# Mutating an antibody Fv against an ABM domain-containing protein

The target is an ABM domain-containing protein from Sphingomonadales.

Target sequence: MAKIVISAQIDLDPAQREEALKKGKVHIDAALAQPGCIAYDWSADGNDPARVNVFEEWESEEALAAHFAGQAYAGMRDHIGTFGLTNAVSRKYRVDAEGPVYNAEGVATEAFD

Starting antibody, numbered sequentially along each chain: VH: QVQLQESGPGLVKPSETLSLTCTVSGFSINLYDIHWVRQAPGKGLEWLGVILFTGITNYNTPFTSRLTISVDTSKNQFSLKLSSVTAADTAVYYCARTDETAFGHWGQGTLVTVSS VL: EIVLTQSPDFQSVTPKEKVTITCRASQSVLSFLHWYQQKPDQSPKLLIKHATTLESGIPSRFSGSGSGTDFTLTINSLEAEDAATYYCQQSLLYPDTFGQGTKLEIK

Structure prediction before any mutation:
Amino acid sequence: MAKIVISAQIDLDPAQREEALKKGKVHIDAALAQPGCIAYDWSADGNDPARVNVFEEWESEEALAAHFAGQAYAGMRDHIGTFGLTNAVSRKYRVDAEGPVYNAEGVATEAFD
Amino acid sequence: QVQLQESGPGLVKPSETLSLTCTVSGFSINLYDIHWVRQAPGKGLEWLGVILFTGITNYNTPFTSRLTISVDTSKNQFSLKLSSVTAADTAVYYCARTDETAFGHWGQGTLVTVSS
Amino acid sequence: EIVLTQSPDFQSVTPKEKVTITCRASQSVLSFLHWYQQKPDQSPKLLIKHATTLESGIPSRFSGSGSGTDFTLTINSLEAEDAATYYCQQSLLYPDTFGQGTKLEIK
């Protein structure tokens, strides 16, 4: 069963982004409590005041499917929709390999072995 | 204006199928989940199930063999069917839309009586 | 299934007094606990979502508190129109569940 990674970008009303993220914590906590959730990170972009960057990591397709069918997803979807949502782009990746960026000598490498 | 309205027969005979429609307006049904909740006379609220905007359903455990929730997107209508009814299924039936999983919008409810 | 137990089942109260209603969950629901008011022959009306957030159009005499397993709905200075049945509901896990209800009457 392959791990799934999601990268998403969401644009909200710049004046409401901080409140949206603060009040969205209940839905983030619910997602993190779901079986197979490894990461569920919602972060304000440091340069674009409208932008929220989202990173998710799920142990399997089954875990992600349960998330999309569950209350944490439904709640967050409804939540962000009330804060001036103007754009949402997302991609998912099925992981065939993972490994550290830095080897034992502390040097960045593109090799997975 | 978000509106939900239940409709259907007010009287159903035992062992038959209870069939209700929830007609909605004021929001896009492609973006919201619709729940069904019932209330027997003088009793509390009982969650029956949900149809997600994706079409996936989740039913309360006692009803999994008897309950079907469906949608007709062309008519902005949701349907509830409960088979093999008994007097215990006499209740007011509500459809509801959630706001962040809370039931912010309810239909007016429709009473269904199961009687010979 | 998450069981919600309300207390009390029934309360007769004097106008202008403070009323508290509690809801205890059989396991943590985080903040996914909501409060509804229902008057006779009417649909339930959402008062408080996510434990503490007052819905638009609801009088400020209503408030909610708690998280996890123990939650409270407070009516600060009861009005005659607050005579109703109150329900808590959790939405963290399917199936959604309701408390058994608390009926308030004015004395």
């Amino acid at each position: 069963m392959a791990k799934i990674v999601i990268s998403a970008q969401i644009d909200l009303d710049p004046a409401q982004r901080e409140e949206a993220l603060k009040k969205g914590k209940v839905h983030i906590d619910a997602a993190l409590a779901q079986p197979g959730c490894i990461a569920y990170d919602w972060s304000a972009d440091g340069n674009d005041p409208a932008r929220v960057n989202v990173f998710e990591e799920w142990e399997s397709e089954e875990a992600l499917a349960a998330h999309f069918a569950g209350q944490a997803y439904a709640g967050m979807r409804d939540h962000i929709g009330t804060f001036g949502l103007t754009n949402a782009v997302s991609r998912k990746y099925r992981v065939d390999a993972e490994g550290p960026v830095y080897n034992a000598e502390g040097v960045a490498t593109e090799a997975f072995d | 204006q978000v509106q939900l309205q239940e409709s259907g027969p007010g009287l159903v005979k035992p062992s038959e199928t209870l069939s209700l429609t929830c007609t909605v307006s004021g929001f896009s049904i492609n973006l919201y989940d619709i729940h069904w909740v019932r209330q027997a006379p003088g009793k509390g609220l009982e969650w029956l199930g949900v149809i997600l905007f994706t079409g996936i359903t989740n039913y309360n455990t006692p009803f999994t063999s008897r309950l079907t929730i469906s949608v007709d997107t062309s008519k902005n209508q949701f349907s509830l069917k409960l088979s093999s009814v008994t007097a215990a299924d006499t209740a007011v039936y509500y459809c509801a839309r959630t706001d962040e999983t809370a039931f912010g919008h309810w239909g007016q409810g429709t009473l269904v009586t199961v009687s010979s | 299934e998450i069981v919600l137990t309300q207390s009390p089942d029934f309360q007769s109260v004097t106008p202008k007094e403070k009323v508290t209603i509690t809801c205890r969950a059989s396991q943590s629901v985080l903040s996914f606990l909501h409060w509804y008011q229902q008057k006779p022959d009417q649909s339930p009306k959402l008062l408080i979502k996510h434990a503490t957030t007052l819905e638009s159009g609801i009088p400020s005499r209503f408030s909610g508190s708690g998280s996890g397993t123990d939650f409270t709905l407070t009516i600060n200075s009861l009005e005659a129109e607050d005579a109703a049945t109150y329900y808590c509901q959790q939405s963290l896990l399917y199936p959604d569940t309701f408390g058994q209800g608390t009926k308030l009457e004015i004395k």

Every structure described here, and every gain, loss or tie, is a computational estimate rather than a measurement.

## 1. Light-chain serine 91 to valine

Predicted binding after mutating light-chain serine 91 to valine is worse than that of the parent, the starting design. Ser91, in CDR-L3, makes a backbone hydrogen bond to target Gln71, whereas the variant cannot be placed confidently on the target. Valine has the same backbone atoms, so its branched side chain may be disturbing the loop that presents them.

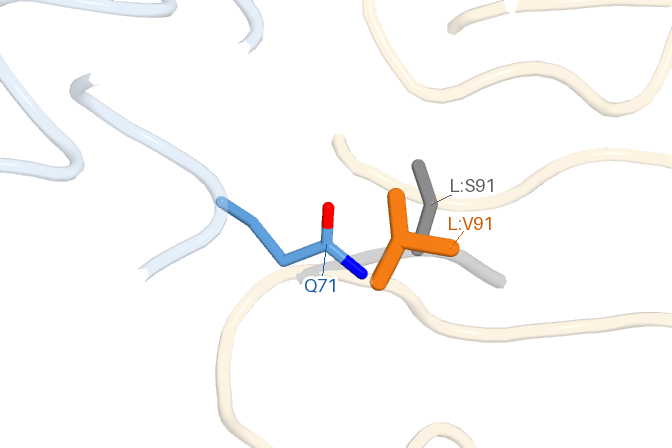
Light-chain serine 91 to valine beside target Gln71, with the old side chain gray, the new one orange and the target blue. Dashes in these pictures mark polar contacts in a single prediction; the text goes by what most predictions agree on, which may be fewer bonds.

## 2. Light-chain serine 91 to histidine

With light-chain serine 91 mutated to histidine, the modelled interaction loses a great deal of strength against the parent. No reliable binding arrangement emerges to show the bond to target Gln71. Histidine can form hydrogen bonds but is much larger than serine, which suggests that polarity cannot make up for bulk here.

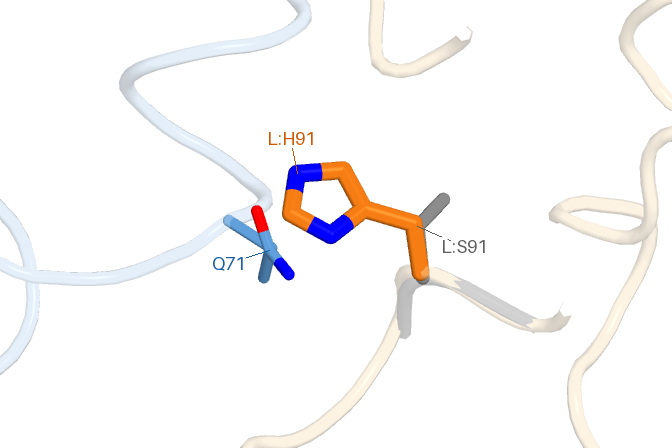
Light-chain serine 91 to histidine, overlaid on the parent's pose, with target Gln71.

## 3. Light-chain leucine 92 to aspartate

The variant taking light-chain leucine 92 to aspartate is predicted to bind far more weakly than the parent. This CDR-L3 leucine only grazes target Ala30 and Gln71, yet without it the antibody's placement becomes uncertain. Holding a charge beside the alanine's methyl group, partly away from water, could be costly.

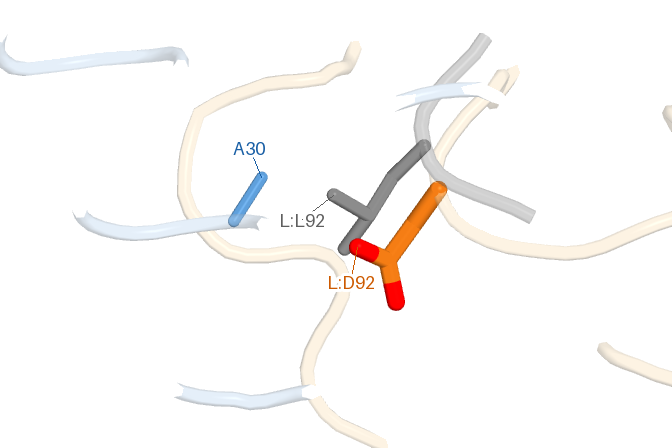
Light-chain leucine 92 to aspartate, with target Ala30.

## 4. Light-chain histidine 50 to threonine

The prediction places light-chain histidine 50 to threonine below the parent. His50, in CDR-L2, lies in marginal contact with target Val26 and His27. The shorter threonine may fail to reach that helix, although the variant's structure is too uncertain to tell.

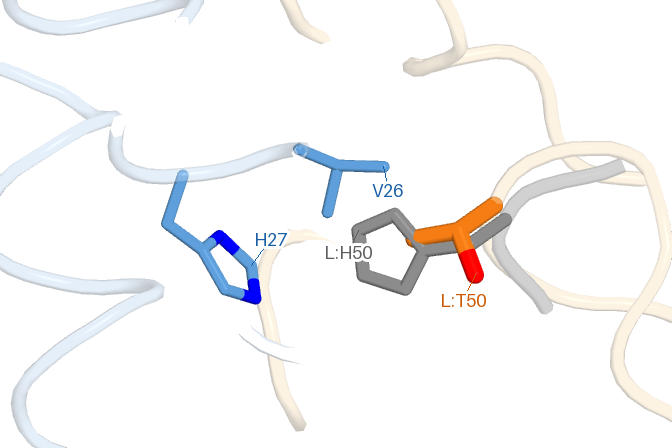
Light-chain histidine 50 to threonine, with target Val26 and His27.

## 5. Light-chain leucine 93 to phenylalanine

The computed affinity after mutating light-chain leucine 93 to phenylalanine roughly equals the parent's. This CDR-L3 position trades a faint contact with target Gln71 for one with Ala33, while light-chain Leu30 loses its packing against target Ala30. Neither side chain at 93 appears to contribute much, and leucine is kept.

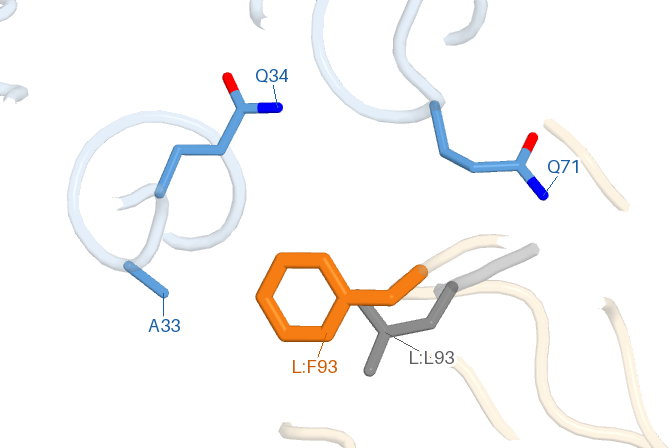
Light-chain leucine 93 to phenylalanine, with target Ala33, Gln34 and Gln71.

## 6. Heavy-chain tyrosine 32 to aspartate

Predicted binding after mutating heavy-chain tyrosine 32 to aspartate is on par with the parent's. The CDR-H1 tyrosine brushes target Arg77 and Asp78, while aspartate makes no lasting contact. Heavy-chain Phe53 also loses its packing against target Tyr73, suggesting that these contacts are dispensable in this parent. The mutation is not carried forward.

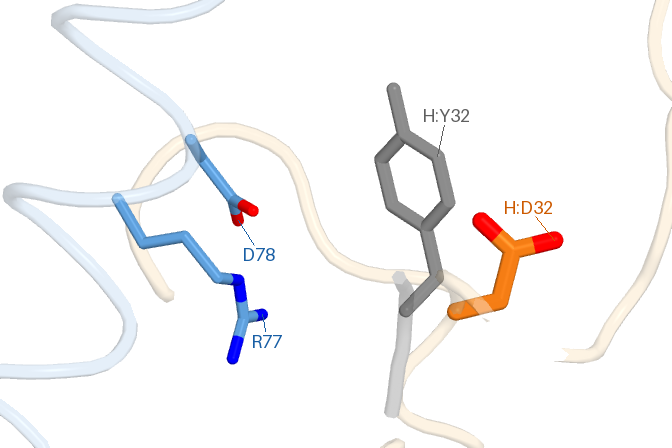
Heavy-chain tyrosine 32 to aspartate, with target Arg77 and Asp78.

## 7. Light-chain tyrosine 94 to threonine

Changing light-chain tyrosine 94 to threonine makes the modelled interaction much weaker than the parent's. The CDR-L3 tyrosine rests against target Gln71, and the variant has no well-defined position on the target. An aromatic ring offers glutamine a broad surface that the short threonine probably cannot supply.

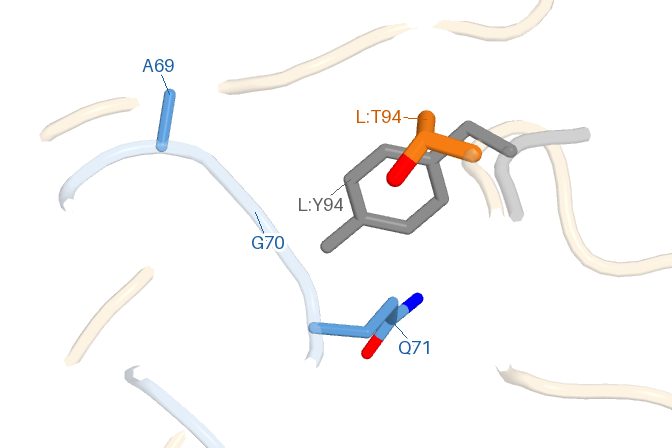
Light-chain tyrosine 94 to threonine, with target Ala69, Gly70 and Gln71.

## 8. Heavy-chain threonine 101 to leucine

Compared with the parent, the heavy-chain threonine 101 to leucine variant is expected to bind more weakly. Thr101, in CDR-H3, sits against target Gln71; leucine's contacts cannot be assigned reliably. Since light-chain Ser91, Tyr94 and Asp96 also gather around that glutamine, there may be little room for a larger side chain.

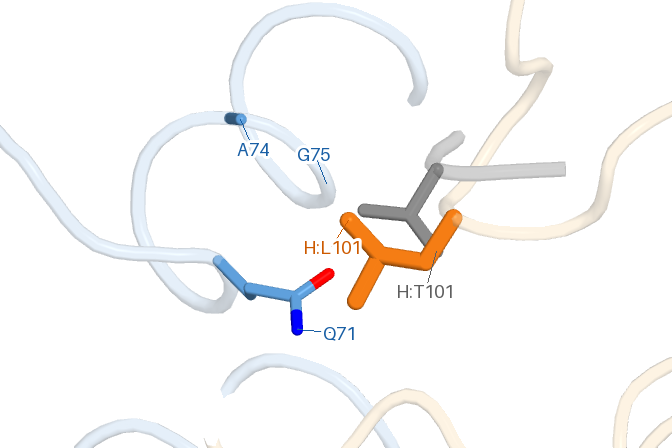
Heavy-chain threonine 101 to leucine, with target Gln71, Ala74 and Gly75.

## 9. Light-chain serine 91 to glutamate

The calculation puts light-chain serine 91 to glutamate far below the parent. Once more, the arrangement with a backbone bond to target Gln71 gives way to an uncertain complex. Hydrophobic, aromatic and acidic replacements all fare worse, so the simplest inference is that this position needs serine's small size.

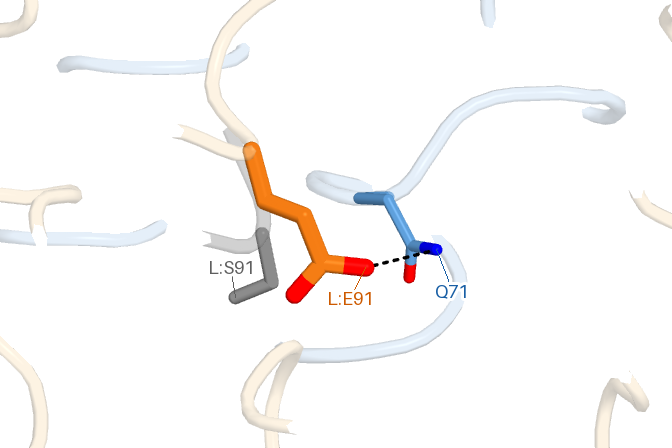
Light-chain serine 91 to glutamate, with target Gln71.

## 10. Heavy-chain threonine 98 to arginine

The predicted affinity conferred by heavy-chain threonine 98 to arginine trails the parent's. Thr98, in CDR-H3, just reaches target Asp78, so arginine could in principle form a salt bridge, but no dependable structure supports one. Opposite charges also need suitable geometry, and the long side chain may not fit.

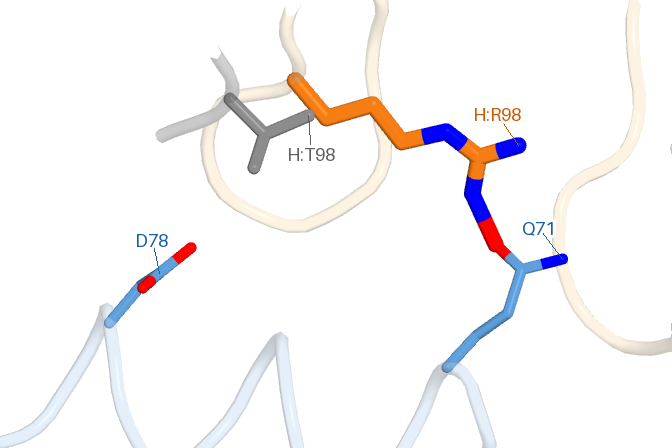
Heavy-chain threonine 98 to arginine, with target Gln71 and Asp78.

## 11. Heavy-chain leucine 52 to aspartate

Computed binding after mutating heavy-chain leucine 52 to aspartate is worse than the parent's. Leu52, in CDR-H2, lies against target Ala69, while the variant settles into no convincing orientation. A carboxylate is probably a poor partner for this small nonpolar patch.

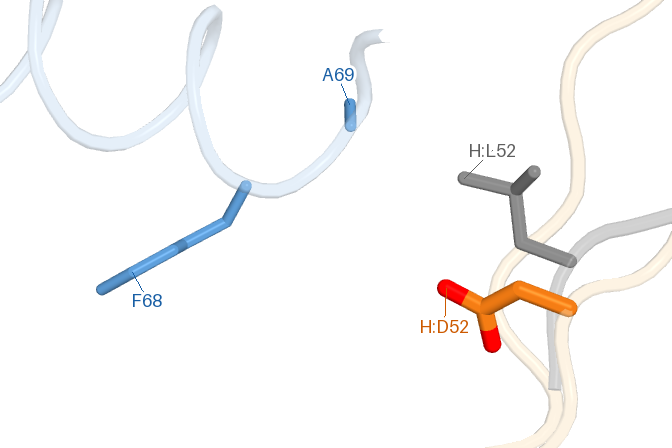
Heavy-chain leucine 52 to aspartate, with target Phe68 and Ala69.

## 12. Heavy-chain phenylalanine 53 to isoleucine

With heavy-chain phenylalanine 53 mutated to isoleucine, the modelled interaction gains a great deal of strength over the parent. In CDR-H2, phenylalanine contacts target Tyr73 and Arg77, whereas isoleucine keeps only Arg77. That loss does not itself explain the gain.

The smaller side chain may let the whole antibody seat better: in this variant, heavy-chain Glu100 adds a hydrogen bond to target His27, and light-chain Tyr94 adds one to target Gln71. This variant becomes the parent.

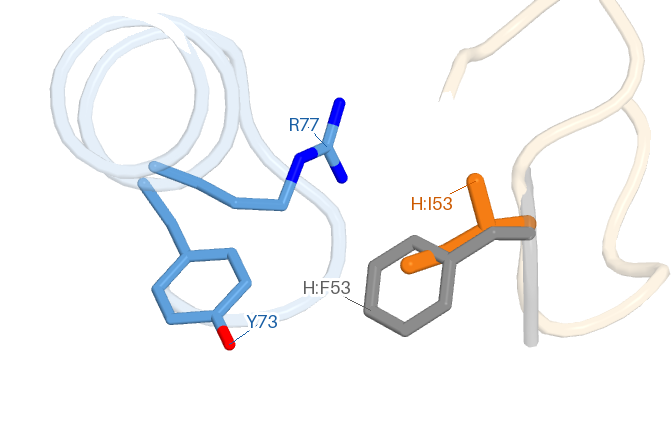
Heavy-chain phenylalanine 53 to isoleucine, with target Tyr73 and Arg77.

## 13. Heavy-chain glutamate 100 to aspartate

The heavy-chain glutamate 100 to aspartate variant is predicted to bind far more weakly than its new parent. From CDR-H3, Glu100 hydrogen-bonds to target His27 and His79, makes a backbone hydrogen bond to Asp78, and packs against each of them.

Aspartate keeps the histidine hydrogen bonds but loses the Asp78 contacts and the packing against His79. Heavy-chain Thr101 and light-chain Leu30 also lose their packing against target Gln71 and Ala30, respectively. The charge is unchanged, so the likely cause is reach: aspartate is one methylene shorter.

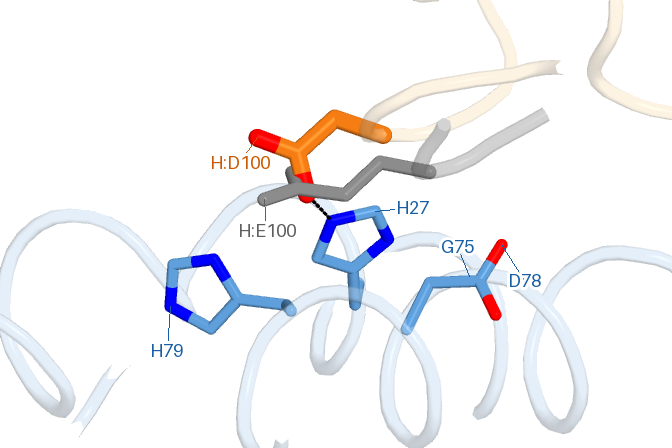
Heavy-chain glutamate 100 to aspartate, with target His27, Gly75, Asp78 and His79.

## 14. Light-chain tyrosine 94 to leucine

The prediction ranks light-chain tyrosine 94 to leucine below the parent. Leucine preserves the packing against target Gln71 but loses the hydrogen bond that tyrosine makes in this parent. Together with the threonine variant, this suggests that neither hydrophobic bulk nor a short polar side chain can stand in for the hydroxyl-bearing ring.

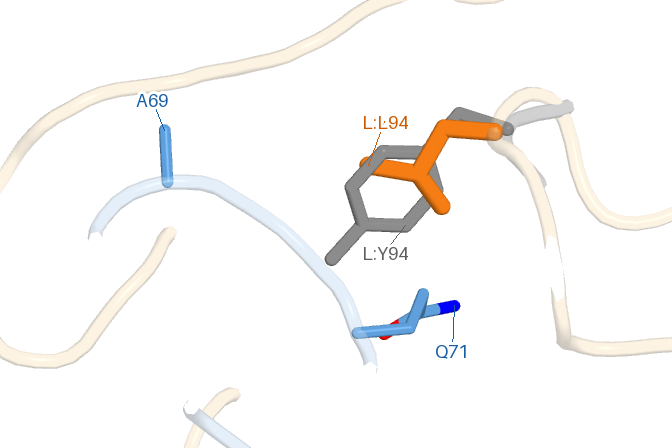
Light-chain tyrosine 94 to leucine, with target Ala69 and Gln71.

## 15. Heavy-chain leucine 52 to glycine

The expected affinity after mutating heavy-chain leucine 52 to glycine falls short of the parent's. Removing the side chain removes the contact with target Ala69, and heavy-chain Glu100 loses its hydrogen bond to target His27. Leucine may therefore help steady the interface beyond its own patch.

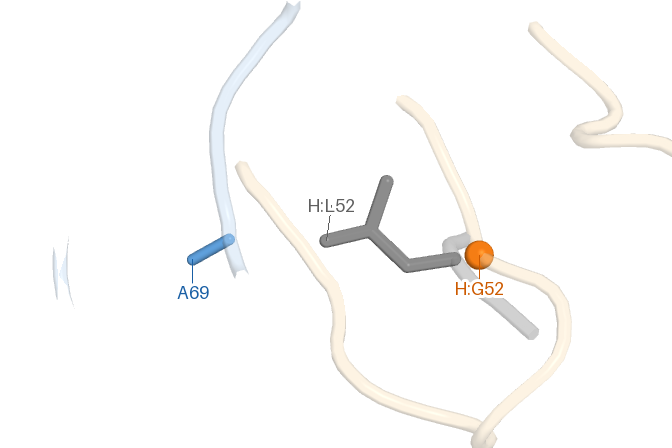
Heavy-chain leucine 52 to glycine, with target Ala69.

## 16. Light-chain phenylalanine 32 to leucine

Predicted binding after mutating light-chain phenylalanine 32 to leucine is better than the parent's. The CDR-L1 ring spans target Val26, His27 and Ala30, while leucine meets only Val26, so the contacts alone do not account for the improvement. A smaller hydrophobic group may sit more comfortably against this helix. The mutation joins heavy-chain Ile53 in the parent.

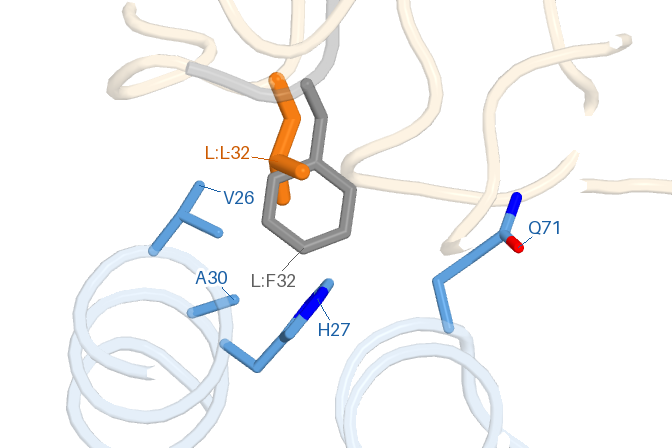
Light-chain phenylalanine 32 to leucine, with target Val26, His27, Ala30 and Gln71.

## 17. Light-chain threonine 52 to serine

With light-chain threonine 52 mutated to serine, the modelled interaction keeps about the parent's strength. Neither residue at this CDR-L2 position touches the target consistently, which fits a neutral result for removing a methyl group. Threonine stays.

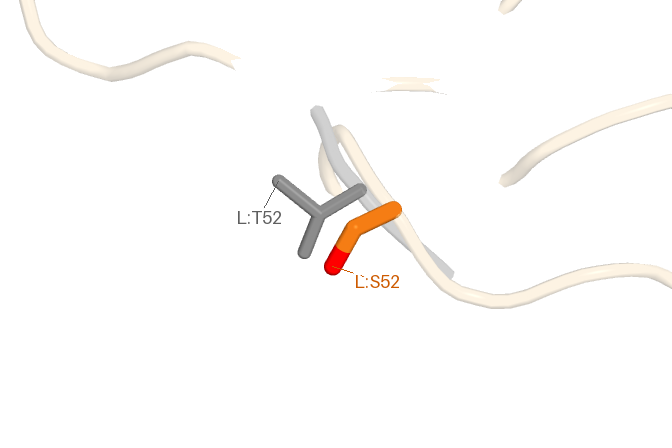
Light-chain threonine 52 to serine, with no target residue near enough to draw.

## 18. Heavy-chain leucine 52 to phenylalanine

Set against the parent, the heavy-chain leucine 52 to phenylalanine variant is predicted to bind more weakly. Phenylalanine still meets target Ala69, and light-chain Tyr94 even gains packing against target Gly70 and a hydrogen bond to Gln71 that the current parent lacks. These contacts leave the decline unexplained. With aspartate and glycine also worse, the position seems to prefer leucine's particular size and shape, and leucine is retained.

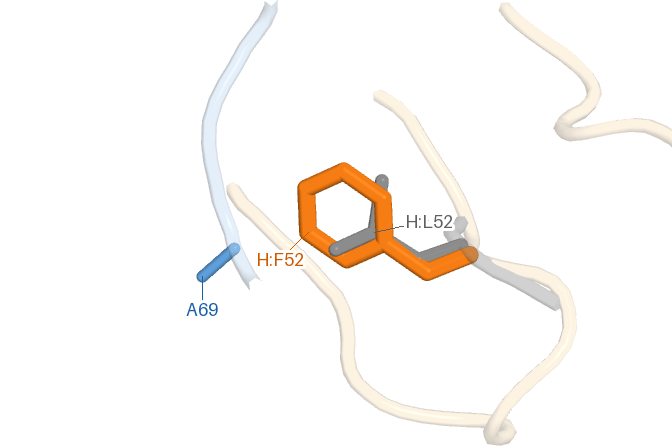
Heavy-chain leucine 52 to phenylalanine, with target Ala69.

## The resulting design

The best design combines heavy-chain phenylalanine 53 to isoleucine with light-chain phenylalanine 32 to leucine. It is predicted to bind far better than the starting antibody, with moderate confidence in the modelled interface.

Final sequence: VH: QVQLQESGPGLVKPSETLSLTCTVSGFSINLYDIHWVRQAPGKGLEWLGVILITGITNYNTPFTSRLTISVDTSKNQFSLKLSSVTAADTAVYYCARTDETAFGHWGQGTLVTVSS VL: EIVLTQSPDFQSVTPKEKVTITCRASQSVLSLLHWYQQKPDQSPKLLIKHATTLESGIPSRFSGSGSGTDFTLTINSLEAEDAATYYCQQSLLYPDTFGQGTKLEIK

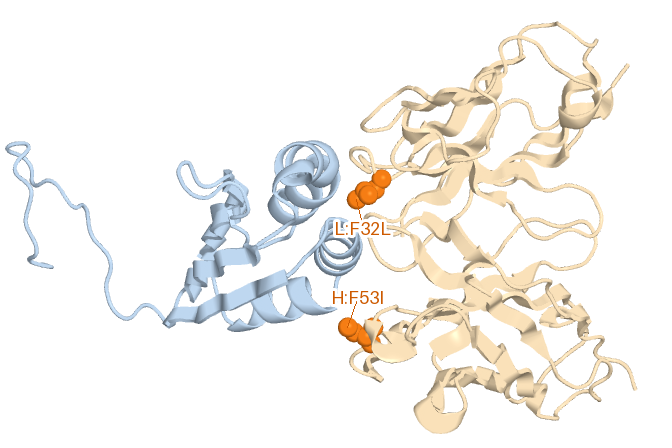
The whole final complex, with the target pale blue, the antibody pale orange and the side chains that differ from the start as orange spheres.

## What this target wants from a binder

The predictions favor a long acidic side chain, glutamate, at heavy-chain 100, reaching target His27, Asp78 and His79. They also favor a close fit around target Gln71: small serine at light-chain 91, tyrosine at light-chain 94 and compact threonine at heavy-chain 101. Light-chain Asp96 hydrogen-bonds to that glutamine and heavy-chain Asp33 forms a salt bridge with target Arg77, although no variant tests either.

Elsewhere, the predictions prefer medium-sized aliphatic side chains: heavy-chain Leu52 and Ile53 against target Ala69 and Arg77, and light-chain Leu32 and Leu92 against target Val26 and Ala30. Histidine is preferred to threonine at light-chain 50, also beside target Val26. Heavy-chain 32 and light-chain 52 and 93 each tolerate the one mutation tried.

The changes to avoid, on these predictions, are shortening heavy-chain Glu100, enlarging light-chain Ser91 or heavy-chain Thr101, removing the ring of light-chain Tyr94, placing arginine at heavy-chain 98, and putting aspartate at heavy-chain 52 or light-chain 92. At heavy-chain 52 and 53 and light-chain 32, phenylalanine fares worse than leucine or isoleucine despite reaching at least as many target residues, so fit appears to be a better guide than the number of contacts.